Fitting an antibody to the loops of SPT4

How does an antibody grip a surface made largely of loops, where exposed backbone and polar side chains mingle with a few greasy patches? Every polar group it buries loses water and needs a new partner. That is the problem posed by this site on the transcription elongation factor SPT4 homolog from Saliceae.

The target sequence is: MGSAAAQIPTSFGHELRACLRCRLVKTYDQFRESGCENCPFFKMDEDHERVVDCTTPNFTGIISVMDPSRSWAARWLRIGRFVPGCYTLAVSEALPEDLQNLCEDERVPYIPPKRV

The starting antibody Fv is: VH: DVQLQESGPSLVKPSQTLSLTCSVTGDSVDNGYWSWIRKFPGNRLEYMGYVFNDGFIFYNPSLKSRISITRDTSKNQYYLDLNSVTTEDTATYYCANIANGYWGQGTLVTVSA VL: DIVLTQSPATLSVTPGNSVSLSCRASQSVSASLHWYQQKSHESPRLLIKYADIRQSGIPSRFSGSGSGTDFTLSINSVETEDFGMYFCQQTKGQLITFGGGTKLEIK

Backbone model:
Amino acid sequence: MGSAAAQIPTSFGHELRACLRCRLVKTYDQFRESGCENCPFFKMDEDHERVVDCTTPNFTGIISVMDPSRSWAARWLRIGRFVPGCYTLAVSEALPEDLQNLCEDERVPYIPPKRV
Amino acid sequence: DVQLQESGPSLVKPSQTLSLTCSVTGDSVDNGYWSWIRKFPGNRLEYMGYVFNDGFIFYNPSLKSRISITRDTSKNQYYLDLNSVTTEDTATYYCANIANGYWGQGTLVTVSA
Amino acid sequence: DIVLTQSPATLSVTPGNSVSLSCRASQSVSASLHWYQQKSHESPRLLIKYADIRQSGIPSRFSGSGSGTDFTLSINSVETEDFGMYFCQQTKGQLITFGGGTKLEIK
Repeated sequence: MGSAAAQIPTSFGHELRACLRCRLVKTYDQFRESGCENCPFFKMDEDHERVVDCTTPNFTGIISVMDPSRSWAARWLRIGRFVPGCYTLAVSEALPEDLQNLCEDERVPYIPPKRV
Repeated sequence: DVQLQESGPSLVKPSQTLSLTCSVTGDSVDNGYWSWIRKFPGNRLEYMGYVFNDGFIFYNPSLKSRISITRDTSKNQYYLDLNSVTTEDTATYYCANIANGYWGQGTLVTVSA
Repeated sequence: DIVLTQSPATLSVTPGNSVSLSCRASQSVSASLHWYQQKSHESPRLLIKYADIRQSGIPSRFSGSGSGTDFTLSINSVETEDFGMYFCQQTKGQLITFGGGTKLEIK
């Protein structure tokens, strides 16, 4: 069975957060309830502090990506292996070091942001 | 370190437009949500609105006909215009990035004849 | 609009004692309830976000609890630097709203 698309944000505004690894955009409640669809190893749905540590409100732009493997936006965002969903164009902070180590342990890629 | 600083007049006459500037350092105003909040005498806080990337704007419905929030990314500033002020608009005005807990120092604006 | 009601309005305490400040929402805000401290002539300082997550640099004597509509900020062994105003804030609704505040003052 293929992966389903990520949840779409139920509202826009101050509740939006972006995943620091994959840049998926959902509300705080969506991350808290279901985690990040691309990053289940963060276990955000089990620990709400993981939501705060693994996501950021400091992002620029939101786009809908229906086919991550073929979109110029998806290649630019480095999300070609991620599920369809809403993504930010950029985040301004890096994943905390211990969570970067978790990505390395899980053998998943992490590409830190460049400063804007 | 992100710093926000409000600037503008401290005294405005009734029926005029209150115009304030928020100067931001350490982050881009194109990044995230940039807000205005005011605190009335008696310590009541009122959220006024925000500006976000790509022209998304939110205004408190109680102010909708009078408020405008804009930005200038080349100067890394964003602005508040509040039209047709009355003495009830006397307050300390803050610029803020709420999600990160960043607030300016606040500027007291008095509306008086 | 989501109304946040803080109680008590004023809380007088001798340093060294512990206090609890209440914030009640008119409808569920889930965990999207945050606490600020504001001392005279200063900007608000974020203490706790998402009900119970203490911010970096905030002393461990501050803690938050609650979910839905009832929230509490606890200060264990109040110090003289803790006196001032405390506000709750919710970000669940489209319109952000604040509580009326609790003044913490020396007894």

All structures and outcomes here are computed rather than measured, and real binding may differ. Numbering is sequential along each chain, not by an antibody scheme. Antibody residues are marked heavy-chain or light-chain, and all others are the target's. Each variant is made from the parent, the best design so far.

Do heavy-chain N31→S and N100→D tend to improve binding or spoil it? They are predicted to spoil it badly. In the parent, heavy-chain N31 rests against target N58 and F59 and hydrogen-bonds to T60, S92 and the F59 backbone, while heavy-chain N100 bonds to N58. Shortening one amide and charging the other may disrupt this network, but the variant cannot be placed reliably. The parent stays.

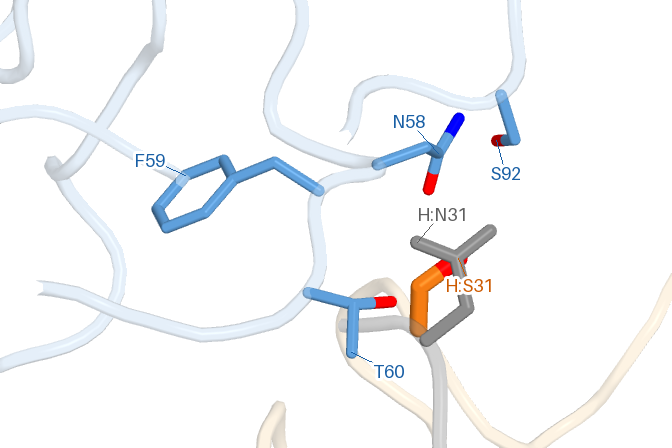
Heavy-chain N31→S beside target N58, F59, T60 and S92, with the old side chain gray, the new one orange and the target blue. Throughout, dashed lines are the polar contacts of just the one model drawn; the discussion ignores those that don't recur across predictions.

Would you class heavy-chain D54→Q with N100→T as affinity-enhancing, affinity-reducing or neutral? Affinity-reducing, by prediction, so it is dropped. Heavy-chain D54 has no stable contact to lose, which casts suspicion on replacing heavy-chain N100, the partner of target N58. Without a dependable structure, that remains an inference.

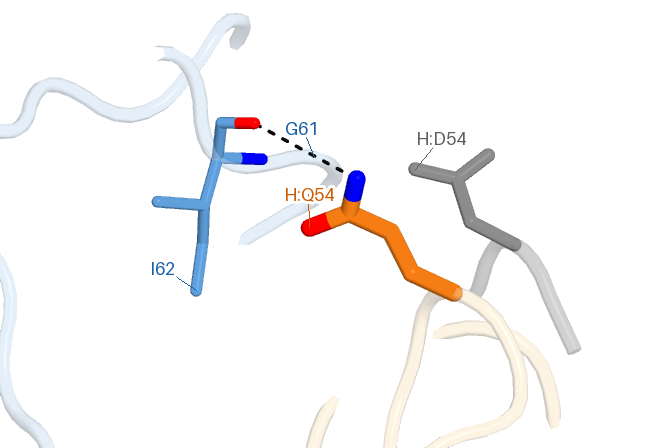
Heavy-chain D54→Q near target G61 and I62.

What's the binding outcome of heavy-chain I98→L and A99→S with light-chain A31→D and K92→Y? A large predicted reduction, and none is kept. In the parent, heavy-chain I98 grazes target H14, heavy-chain A99 rests on P57, and light-chain A31 brushes Y28 and R32. Light-chain K92 forms a salt bridge with D29. Removing that positive charge while adding an acid nearby could be costly, though no trustworthy pose emerges to show it.

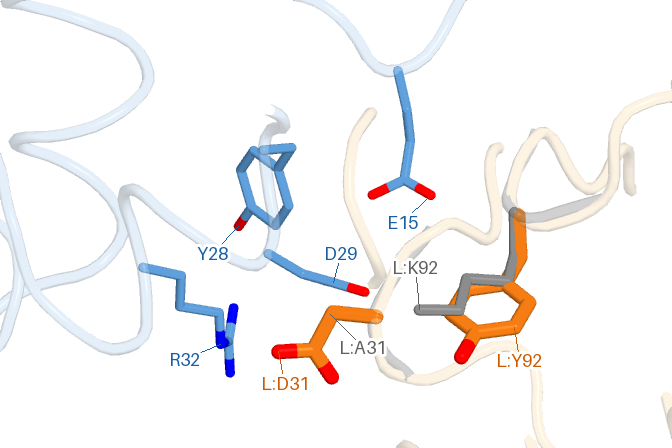
Light-chain A31→D and K92→Y, laid onto the parent's pose, near target E15, Y28, D29 and R32.

What are heavy-chain N31→V and light-chain Q94→D likely to do to binding? Likely enhance it, the model says, and this becomes the parent. The valine still lies against target N58 and F59 but gives up the asparagine's hydrogen bonds. Light-chain residue 94 trades a faint touch on F12 for one on S11, and heavy-chain Y33 loses its bond to the G13 backbone. Valine is cheaper to strip of water, but the contacts do not explain the gain.

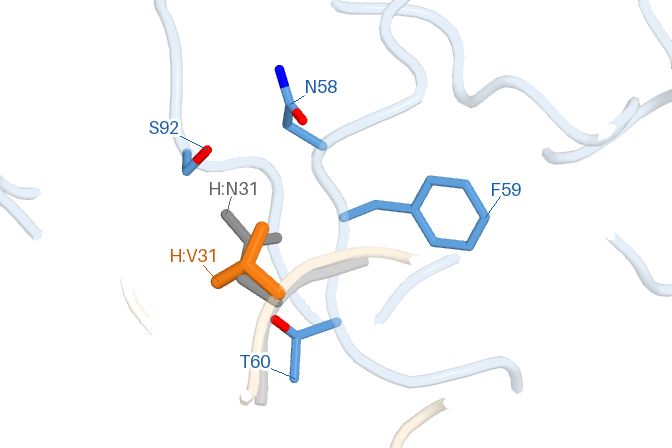
Heavy-chain N31→V beside target N58, F59, T60 and S92.

Can you tell me whether heavy-chain S35→Y, G55→E and A99→S with light-chain Q55→E improve binding or spoil it? They are expected to improve it, and all are carried forward. Heavy-chain S99 keeps alanine's contact with target P57, and its hydroxyl adds a hydrogen bond to E15, which heavy-chain Y35 now just reaches. Neither new glutamate finds a steady partner. Heavy-chain Y33 leaves G13 to lie against E15 and F59 and bond to the L16 backbone, while light-chain S32 and I96 release E15 and H14, respectively. A better fit around E15 is plausible, but no single mutation can take the credit.

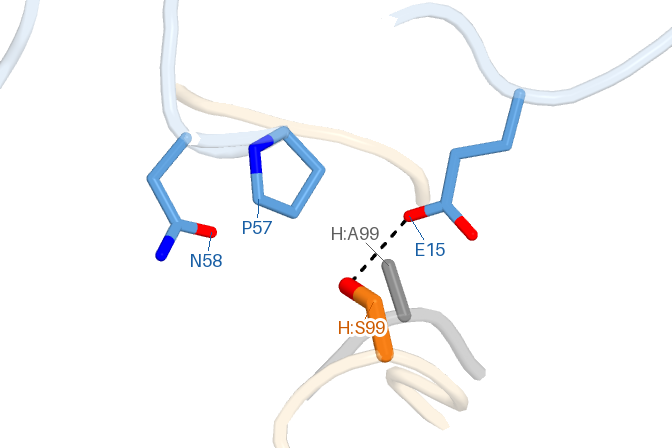
Heavy-chain A99→S with target E15, P57 and N58.

How would you classify heavy-chain Y35→G and S99→K with light-chain Y50→S and D94→N? Strongly affinity-reducing in the model, so the parent stands. The heavy-chain mutations remove the hydroxyls beside target E15. Light-chain Y50 in the parent covers Y28 and V52 and bonds to R17, and light-chain D94 bonds to S11 and H14. The variant has no credible placement; lost rings and a long lysine in a serine's space may both contribute.

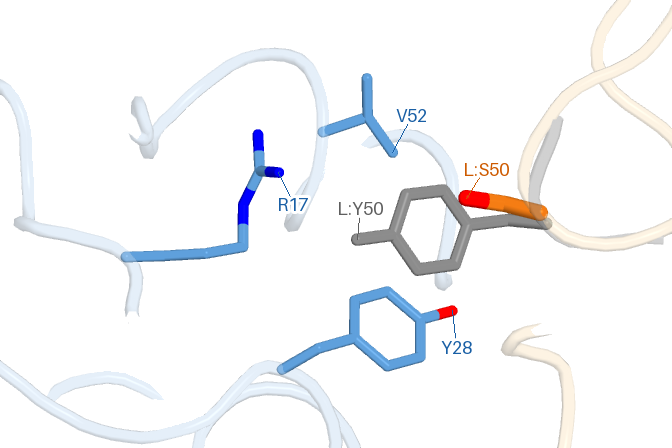
Light-chain Y50→S, laid onto the parent's pose, near target R17, Y28 and V52.

What comes of heavy-chain N53→L with light-chain Y50→E? A reduction in computed binding, and both are discarded. The leucine settles against target G61 and I62, where asparagine only skims T60 and G61. The glutamate keeps contact with Y28 and V52 and makes hydrogen bonds to Y28 and H48, but loses the bond to R17. Perhaps holding a charge against Y28 and V52 costs more than the new contacts repay.

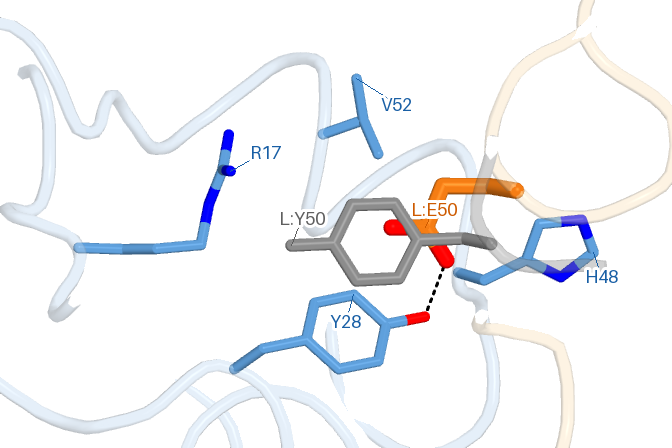
Light-chain Y50→E among target R17, Y28, H48 and V52.

What are heavy-chain D54→E and light-chain I53→L likely to do? Likely enhance binding, by prediction, and this is the new parent. Neither acid contacts the target steadily, and leucine covers target H48, E49 and V52 just as isoleucine does. The gains appear elsewhere: heavy-chain Y47 bonds to the G13 backbone, heavy-chain Y50 meets F12, and heavy-chain F52 meets T60. The interface may have settled subtly, through either mutation or both.

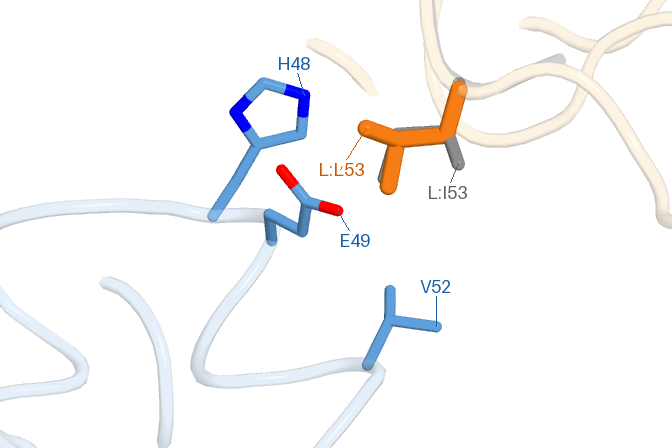
Light-chain I53→L beside target H48, E49 and V52.

Do heavy-chain V31→G and Y50→H tend to improve binding or spoil it? In the model they seem to do neither, so the parent is retained. Valine's packing against target N58 and F59 dwindles to a brush with F59 and T60. The histidine only grazes G13, whereas the tyrosine engages F12 and H14. Other contacts with G13 and H14 also go, but new hydrogen bonds from light-chain Y50 to R17 and light-chain D94 to H14 may compensate.

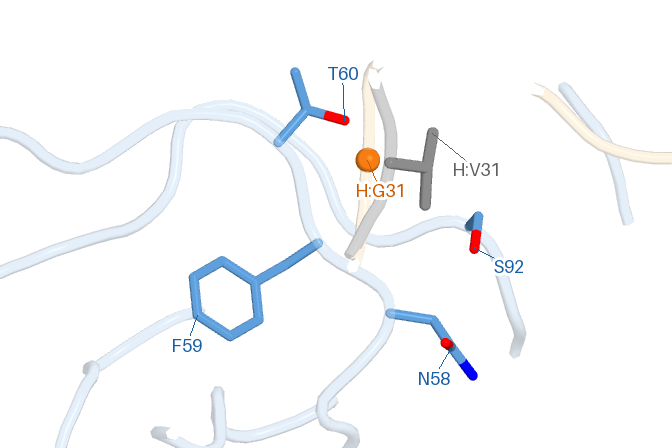
Heavy-chain V31→G near target N58, F59, T60 and S92.

Is heavy-chain N100→H with light-chain D94→T enhancing, reducing or neutral? It reduces predicted affinity and is set aside. The histidine keeps the bond to target N58 and adds one to E93. The threonine, however, loses aspartate's bond to S11 and scarcely reaches H14, while heavy-chain Y47 and Y50 lose contacts along F12, G13 and H14. Loosening that loop may outweigh the gain.

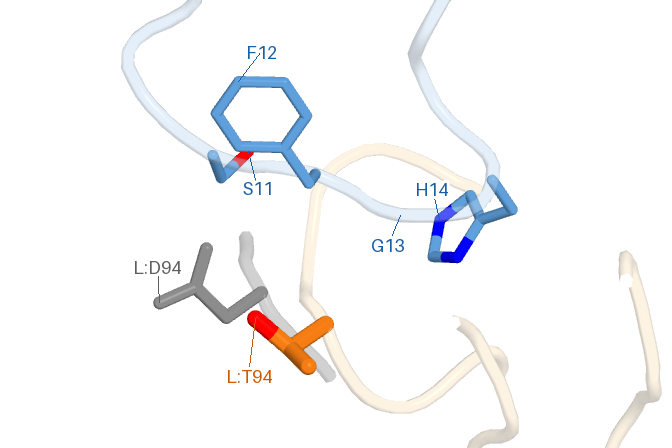
Light-chain D94→T beside target S11, F12, G13 and H14.

What's the outcome of heavy-chain Y35→H with light-chain Y50→V? A large reduction in modelled binding, so the parent remains. There, heavy-chain Y35 bonds to target E15, and light-chain Y50 covers Y28 and V52. The variant docks differently, with the histidine on R107 and the valine on F41 and K43. This suggests that one or both tyrosines help fix the original orientation.

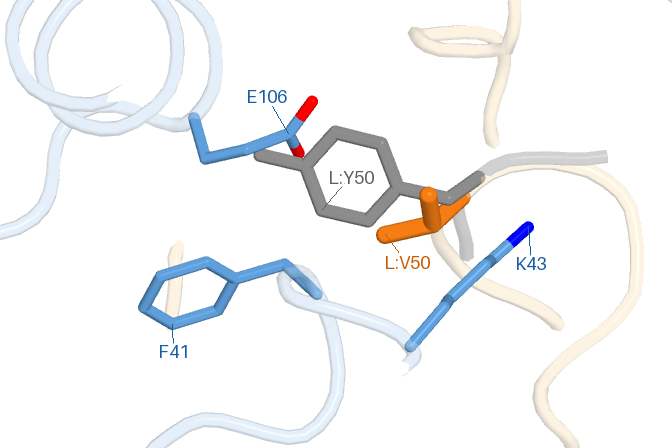
Light-chain Y50→V, with the parent laid onto the variant's pose, near target F41, K43 and E106.

What should we expect from heavy-chain G32→L and F56→W? Greatly diminished binding, the model says, and neither is kept. The tryptophan retains target F12 and I62 and adds L16. The leucine touches N58, but glycine's backbone-to-backbone bond with F59 is gone, and neighbouring heavy-chain D30 and V31 lose their hold on the same loop. A bulky side chain probably hinders the close approach of the two backbones.

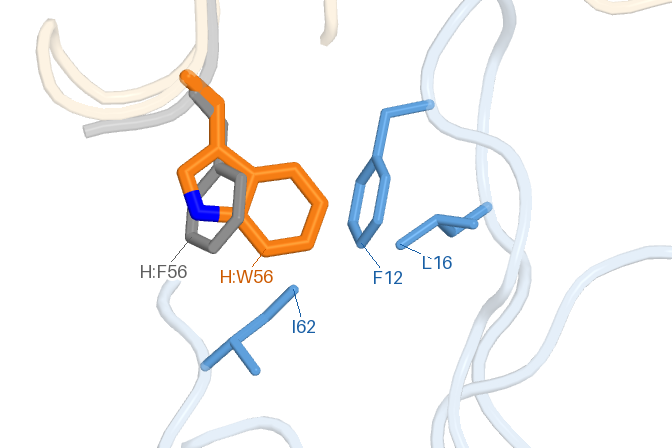
Heavy-chain F56→W with target F12, L16 and I62.

Does heavy-chain G32→A with light-chain Y50→L, T91→S and D94→E improve binding or spoil it? It is computed to spoil it severely, leaving the parent in place. Every replaced residue has a partner: heavy-chain G32 pairs with target F59, light-chain Y50 covers Y28 and V52, the light-chain T91 backbone bonds to H14, and light-chain D94 bonds to S11. With the variant's placement uncertain, we cannot divide the blame.

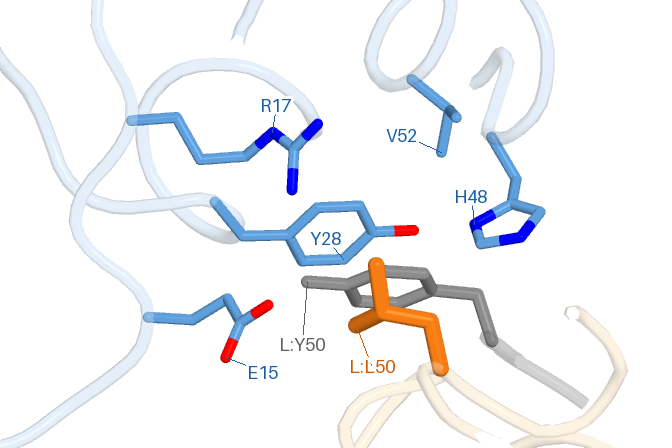
Light-chain Y50→L near target E15, R17, Y28, H48 and V52.

In which class would you put heavy-chain G32→T with Y33→L? Strongly affinity-reducing, by prediction, so it is dropped. The threonine preserves the backbone bond to target F59 and adds a bond to the P57 backbone. The leucine shifts to G13 and H14, abandoning tyrosine's contacts with E15, L16 and F59, and heavy-chain Y35, Y47 and Y50 lose contacts too. Keeping the backbone pairing is apparently not enough.

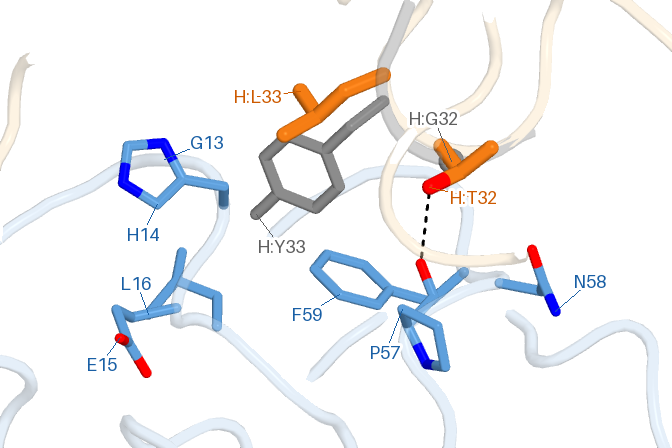
Heavy-chain G32→T and Y33→L with target G13 to L16 and P57 to F59.

What's the binding outcome of heavy-chain Y33→P, F58→W and S99→A with light-chain Y50→M? A large predicted reduction, and the parent is unchanged. The antibody sits differently. The proline meets target F12 in place of tyrosine's E15, L16 and F59, the tryptophan loses phenylalanine's contact with G13, and the alanine lacks serine's bond to E15. The methionine lies on H14 and E15 instead of Y28 and V52. Several anchors seem to have been removed at once.

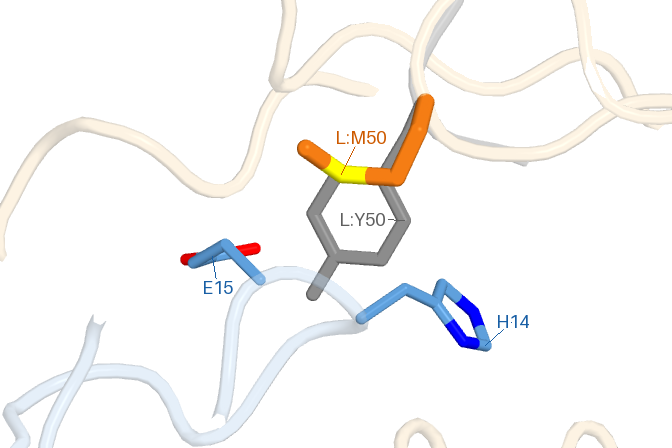
Light-chain Y50→M, with the parent laid onto the variant's pose, near target H14 and E15.

The best design overall carries heavy-chain N31→V, S35→Y, D54→E, G55→E and A99→S with light-chain I53→L, Q55→E and Q94→D. It is predicted to bind far better than the start, with a confidently modelled interface.

Its sequence is: VH: DVQLQESGPSLVKPSQTLSLTCSVTGDSVDVGYWYWIRKFPGNRLEYMGYVFNEEFIFYNPSLKSRISITRDTSKNQYYLDLNSVTTEDTATYYCANISNGYWGQGTLVTVSA VL: DIVLTQSPATLSVTPGNSVSLSCRASQSVSASLHWYQQKSHESPRLLIKYADLRESGIPSRFSGSGSGTDFTLSINSVETEDFGMYFCQQTKGDLITFGGGTKLEIK

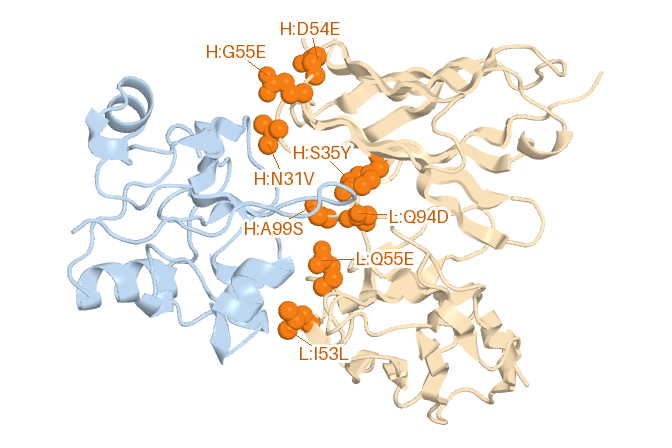
The final complex, with the target pale blue, the antibody pale orange and side chains that differ from the start as orange spheres.

So what does this target want? The predictions favor a close fit to both of its loops, although the mutations come in groups and individual roles are inferred. At the centre, they favor glycine at heavy-chain 32 against the target F59 backbone, tyrosine at heavy-chain 33 to span the loops, hydroxyls at heavy-chain 35 and 99 for E15, and asparagine at heavy-chain 100 for N58. The rings of heavy-chain F52 and F56 cover the greasy patch around I62.

They also favor tyrosine at light-chain 50 over Y28 and V52, an aliphatic residue such as leucine at light-chain 53, a positive charge at light-chain 92 for D29, and aspartate at light-chain 94 near S11. Heavy-chain 31 and 50 appear more forgiving. The predictions argue against enlarging heavy-chain G32, replacing heavy-chain Y33, Y35 or N100 or light-chain Y50, and buying a new contact at the price of the grip on either loop.